# Pairing with a strand of a type 11 methyltransferase

A protein surface that mixes exposed backbone, greasy side chains and charges asks a binder to do several kinds of chemistry at once. This site on a type 11 methyltransferase from Katanobacteria has all three: a β-strand with hydrogen bonds to offer, hydrophobic residues on neighboring helices, and a scattering of arginines. The structures and outcomes here are all computational predictions, and none has been measured.

The target sequence is: MYHNVSSLEEMCEAIKETGRVLRKGGYVCFNLFSSNYIDPSLVKISNRVFLTEEKLPMVLISKSEFVNYFNKHGMVTNGDITEYERVVTTGKRSVMRGIFRKV

The starting 65-residue minibinder is: MKFGEIRLPGIPGPYRIVEPDQPDTEDALLGWFLLVPADLDPERIFRLAEAEIERRIAAVRRRRQ

Backbone model:
């Protein structure tokens, strides 16, 4: 039996678990798509959740919302978060990358 | 998402990484978290991880050409 948990809840749980296992002073480096641009080829299947042509579900949220989830779990930005556009075979993506530090 | 591990050339490893299912697509390879211990330089480790991910993306593109 598969549990129907939204991808956003799965992302939030992964961030919470990251905070739990990361020792004070440790870092998280991340690369992730953001909702700053949502390619027309992506199909929305639920709130914040999109499906690629290969049927990969992806959670797309804003940079600020993403940062807030890390802040909730004792992790603060370490330097700048870069947001840029990237072309993949099936279209354009907004990418965010950066570092958090466990405090 | 599940925690996995990645090994990076020339440094002690492995490092814990979180990535979506189906790592055999460009979109899947571009979504990840990498945990770095406090005593290492996270910028250097990040660049090495990004280089490894780009190598895998190039391989995926070649298989789909």
């Amino acid at each position: 039996m598969y549990h129907n948990v939204s991808s956003l809840e799965e992302m939030c749980e992964a961030i919470k678990e990251t905070g739990r296992v990361l020792r004070k002073g440790g870092y998280v480096c991340f690369n992730l798509f953001s909702s700053n641009y949502i390619d027309p080829s992506l199909v929305k299947i639920s709130n914040r959740v999109f499906l690629t042509e290969e049927k990969l579900p992806m959670v797309l949220i804003s940079k600020s919302e993403f940062v807030n989830y890390f802040n909730k779990h004792g992790m603060v930005t370490n330097g700048d978060i870069t947001e840029y556009e990237r072309v993949v075979t099936t279209g354009k993506r907004s990418v965010m990358r950066g570092i958090f530090r466990k405090v | 998402m599940k925690f996995g591990e990645i090994r990076l050339p020339g440094i002690p490893g492995p490092y814990r990484i979180v990535e979506p299912d189906q790592p055999d697509t460009e979109d899947a390879l571009l979504g990840w978290f990498l945990l770095v211990p406090a005593d290492l330089d996270p910028e250097r480790i990040f660049r090495l991880a990004e280089a490894e991910i780009e190598r895998r993306i190039a391989a995926v593109r070649r298989r789909r050409q």

The binder's third strand, residues 32 to 36, pairs with target Tyr27, Cys29 and Asn31. Its first helix lies by target Phe33 and Arg93, and its second runs past target Ile99, Arg97 and Arg86. Each variant is compared with the parent, the best design up to that point, and substitutions always refer to the binder.

## The paired strand

The variant p.Leu34Phe + p.Val36Ser is far inferior by the score. Both positions keep their backbone hydrogen bonds, to target Cys29 and Tyr27 respectively, but serine loses valine's packing against Tyr27. Binder Trp32 gains contact with target Cys29 and Phe30. Valine's branched side chain suits a β-strand better than serine does, which may matter, although the phenylalanine could share the blame.

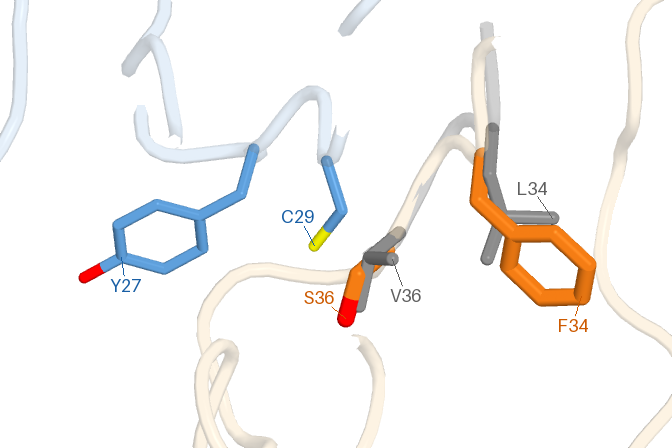
Substitutions p.Leu34Phe + p.Val36Ser with target Tyr27 and Cys29; old side chains are gray, new ones orange and target residues blue. Each close-up shows one of several predicted models, with close polar atoms joined by dashes; the text goes by what most predictions agree on, which may be fewer bonds.

With p.Phe33Met, the predicted effect is neutral. Binder Phe33 sits among target Ile15, Val28, Phe30, Phe66 and Phe70. Methionine gives up Ile15 and Phe66, holds the other three and reaches target Tyr2. A flexible hydrophobic chain seems able to stand in for the ring here, but the parent stays.

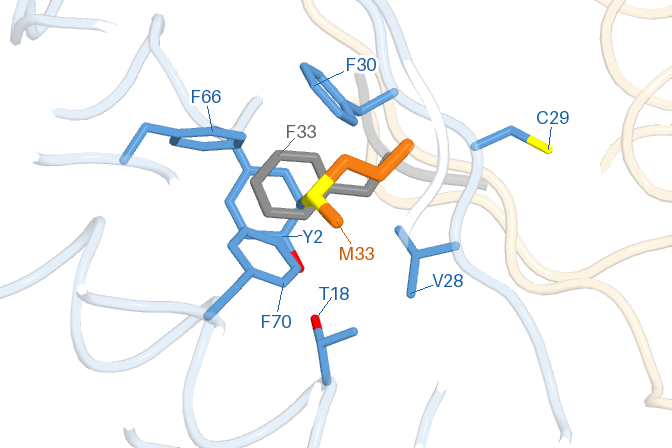
Substitution p.Phe33Met with target Tyr2, Thr18, Val28, Phe30, Phe66 and Phe70.

## The second helix

The calculation has no real preference for or against p.Phe46Gln. Binder Phe46 lies across target Cys29, Phe30, Arg97, Gly98 and Ile99. Glutamine stops packing on Phe30 and Ile99, but hydrogen-bonds to Arg97 and to the backbone of Phe30 and Gly98. These bonds may offset the lost hydrophobic contact, which includes binder Phe33 slipping away from target Phe66 and Phe70.

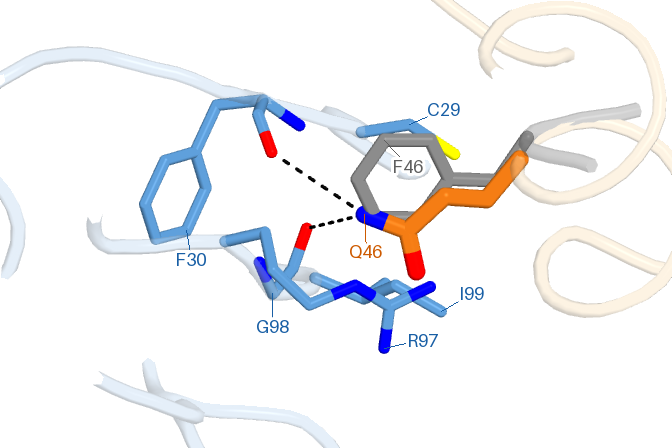
Substitution p.Phe46Gln with target Cys29, Phe30, Arg97, Gly98 and Ile99.

Another variant at this position, p.Phe46Leu, is about level with the parent by the score. Leucine keeps all of phenylalanine's partners except target Phe30, which binder Trp32 now touches. An aromatic ring at position 46 thus appears dispensable in this parent.

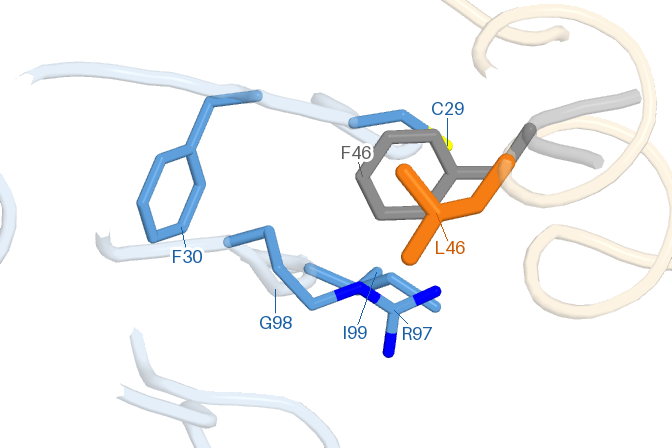
Substitution p.Phe46Leu with target Cys29, Phe30, Arg97, Gly98 and Ile99.

For p.Arg64Gln, the predicted effect is negligible. Near the end of the helix, the arginine only brushes target Glu54, and glutamine makes no lasting contact, so there is apparently little to lose.

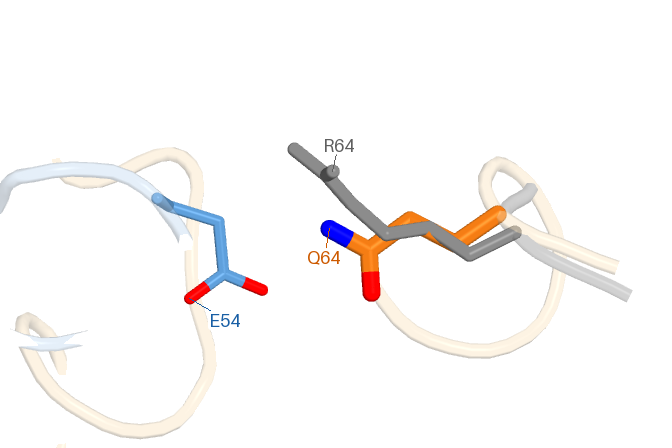
Substitution p.Arg64Gln with target Glu54.

The variant p.Glu43Phe is neither favored nor disfavored by the calculation. Both side chains rest against target Ile99. A ring might seem the better partner for isoleucine, yet it finds no additional target residue, and glutamate's methylene groups may already do the job. None of these helix substitutions is kept.

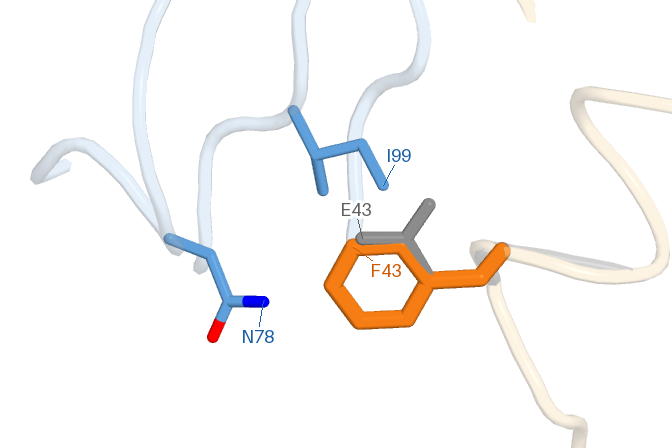
Substitution p.Glu43Phe with target Asn78 and Ile99.

## The second strand and its adjoining loop

By the score, p.Asp21Tyr + p.Gln22His roughly ties with the parent. Binder Asp21 has no stable target partner, whereas tyrosine packs against target Tyr2. Next door, histidine abandons glutamine's contact with target Leu56 and only grazes Tyr2. One contact seems to be traded for another, and the parent is unchanged.

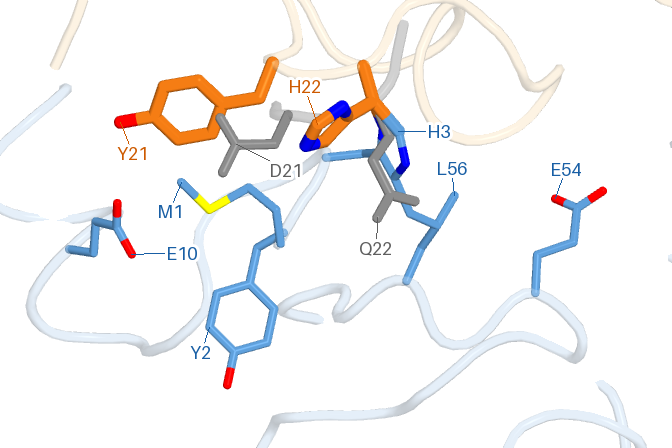
Substitutions p.Asp21Tyr + p.Gln22His with target Tyr2, Glu54 and Leu56.

The substitution p.Val18Leu is favored by the calculation. Valine, on the binder's second strand, makes no consistent contact with the target, while leucine reaches the helical target residue Ala14. Binder Pro20 also settles against target Tyr2, and binder Leu34 against Cys29. One extra carbon plausibly bridges a small hydrophobic gap. This variant becomes the parent.

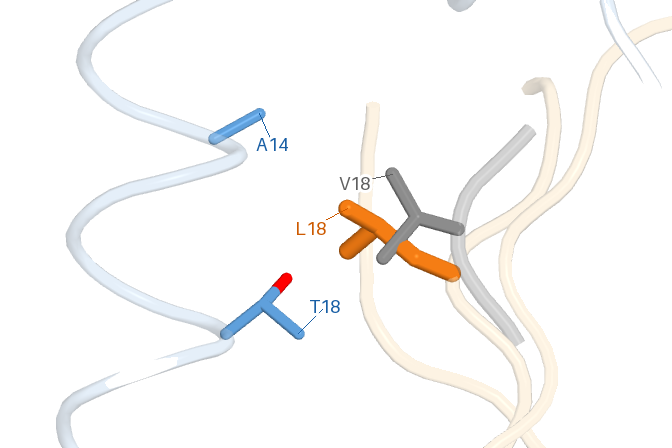
Substitution p.Val18Leu with target Ala14 and Thr18.

## Where the paired strand and second helix meet the target

The predicted effect of p.Val36Ser + p.Arg61Leu is strongly negative. Serine loses the backbone hydrogen bond to target Tyr27, and binder Leu34 no longer packs on Cys29. Leucine at 61 removes a positive charge near target Arg86, but also sacrifices a hydrogen bond to the target's Val87 backbone. Either loss could be responsible, though both variants containing Ser36 fare very poorly.

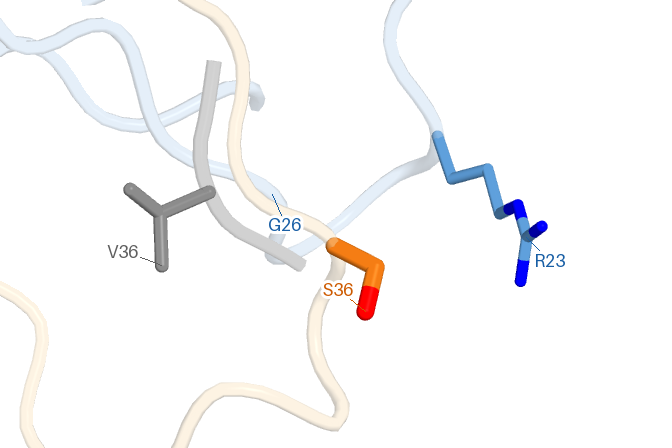
Substitution p.Val36Ser, with the old binder laid onto the new pose, beside target Arg23 and Gly26.

The pair p.Leu40Tyr + p.Glu50Asp is inferior by the score. Loop position 40 hardly meets target Tyr27 with either side chain, and aspartate preserves the salt bridge to target Arg97. Elsewhere, some packing is gained, but binder Pro20, Leu34 and Phe46 lose target Tyr2, Cys29 and Ile99 respectively. A shorter acid might shift the helix to reach its partner, though the two substitutions cannot be separated.

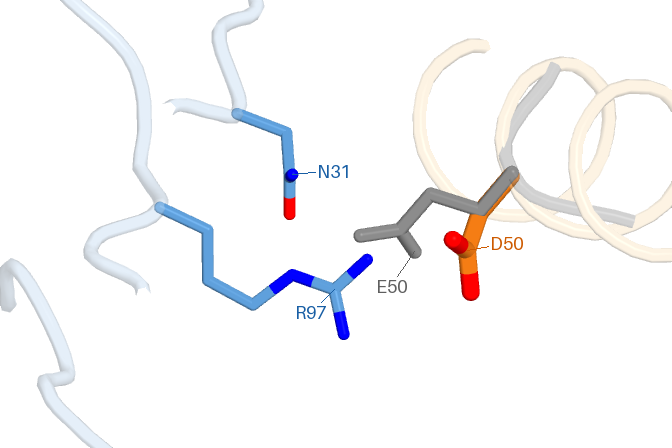
Substitution p.Glu50Asp with target Asn31 and Arg97.

Combining p.Phe33Met + p.Phe46Leu gives a variant disfavored by the calculation. Methionine now packs only on target Val28 and Phe70, and leucine again misses Phe30, so neither position covers that target ring. Each substitution was neutral alone, albeit in the earlier parent. The interface may tolerate losing one phenylalanine more easily than losing both.

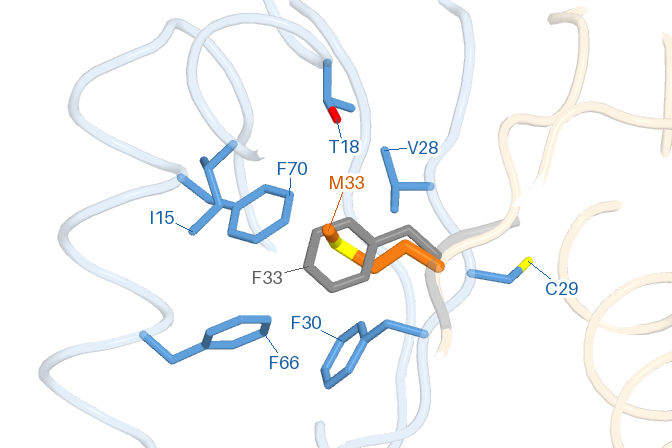
Substitution p.Phe33Met with target Ile15, Val28, Phe30, Phe66 and Phe70.

## The first helix and the loop after it

For p.Ala28Glu + p.Gly31Gln, the predicted effect is positive. The original small residues only skim the target. Glutamate packs against target Leu56, and glutamine, just before the paired strand, packs against target Leu32 and Phe33. Binder Pro20 loses its contact with target Tyr2. Neither new side chain forms a salt bridge or hydrogen bond with the target, so the benefit probably comes from filling space, although it cannot be assigned to either alone. Both join Leu18 in the new parent.

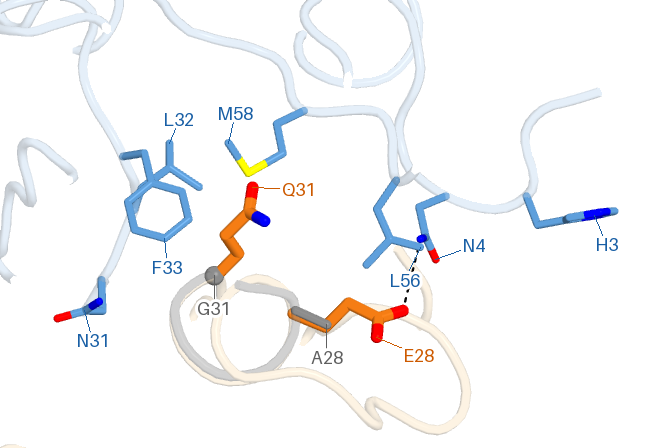
Substitutions p.Ala28Glu + p.Gly31Gln with target Asn4, Asn31, Leu32, Phe33 and Leu56.

## Side chains along the target's sheet

The variant p.Phe46Trp + p.Arg64Lys is heavily disfavored by the calculation. In this parent, binder Arg64 forms a salt bridge with target Glu54, and lysine retains it. Tryptophan hydrogen-bonds to the target's Phe30 backbone but stops packing on Phe30, Gly98 and Ile99, while binder Leu34 loses Cys29. The larger ring is the likelier culprit, perhaps because it cannot lie where phenylalanine does.

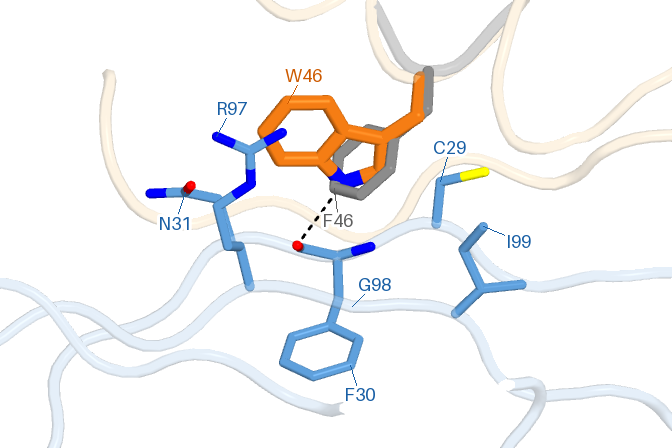
Substitution p.Phe46Trp with target Cys29, Phe30, Arg97, Gly98 and Ile99.

Next, p.Val36Thr proves inferior by the score. The backbone hydrogen bond to target Tyr27 survives, and the contacts offer no explanation. Threonine has nearly valine's shape, with a hydroxyl replacing a methyl. Taken with the serine variants, this suggests that the position prefers a nonpolar side chain.

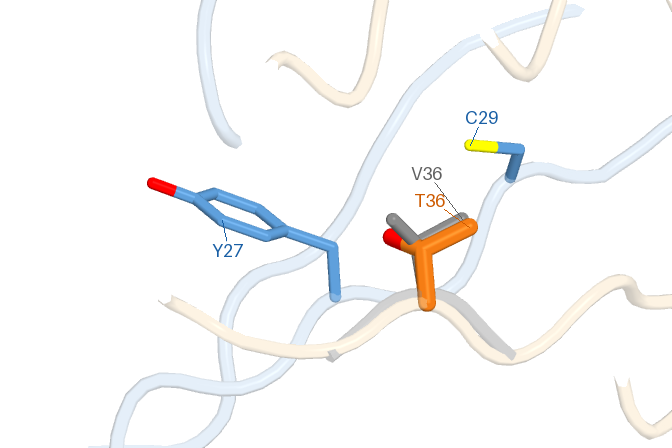
Substitution p.Val36Thr with target Tyr27 and Cys29.

With p.Phe46Trp + p.Ile57Met, the predicted effect is negative. Tryptophan again packs only on target Cys29 and Arg97, and methionine makes just glancing contact with target Arg86 and Val88. Binder Arg61 loses its hydrogen bond to the target's Val87 backbone. Tryptophan is never tested alone, but both pairings are consistent with too much bulk at position 46.

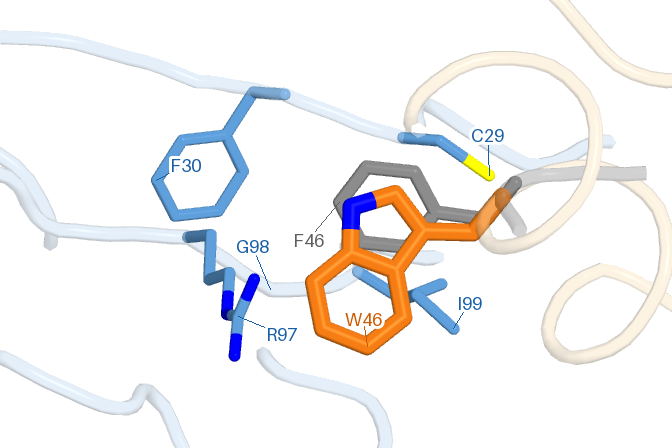
Substitution p.Phe46Trp with target Cys29, Phe30, Arg97, Gly98 and Ile99.

The calculation strongly disfavors p.Phe33Ile + p.Leu40Trp. Isoleucine keeps target Val28 and Phe30 and picks up Tyr2, but loses Ile15, Phe66 and Phe70. Tryptophan, like leucine, scarcely touches target Tyr27. Despite some new contacts elsewhere, binder Phe3, Leu18 and Leu35 all come away from target Val21, Ala14 and Leu22 respectively. Isoleucine may lack methionine's reach into the pocket, though a cost from the bulky loop residue is also possible.

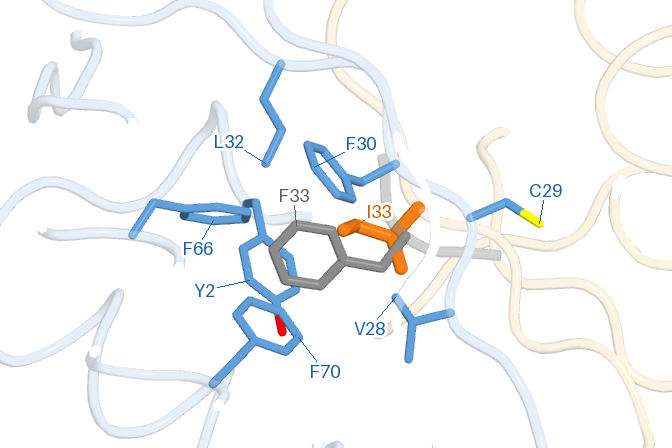
Substitution p.Phe33Ile with target Tyr2, Val28, Phe30, Phe66 and Phe70.

## What the target wants

The best design carries p.Val18Leu + p.Ala28Glu + p.Gly31Gln. It is far superior to the starting binder by the score, and its interface is predicted with confidence.

Its sequence is: MKFGEIRLPGIPGPYRILEPDQPDTEDELLQWFLLVPADLDPERIFRLAEAEIERRIAAVRRRRQ

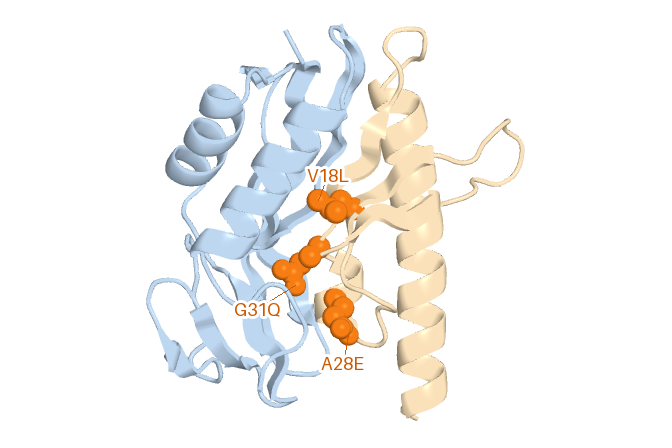
The final complex, with the target in pale blue, the binder in pale orange and side chains that differ from the start as orange spheres.

The predictions favor a binder whose residues 32, 34 and 36 pair through their backbone with target Asn31, Cys29 and Tyr27, with nonpolar valine at 36. Binder position 33 suits a hydrophobic side chain that reaches deep toward target Phe70. Position 46 accepts phenylalanine, leucine or glutamine against target Cys29 and Arg97. Around this core, the predicted gains come from longer side chains: leucine at 18, and glutamate at 28 together with glutamine at 31.

The modelled interface also keeps salt bridges from binder Asp27, Glu50 and Glu54 to target Arg93, Arg97 and Arg86, although their individual worth is untested. The calculations argue against a hydroxyl side chain at 36 and against replacing both phenylalanines at once. With less certainty, since these appear only in pairs, they also discourage tryptophan at 46, isoleucine at 33 and large rings at 40.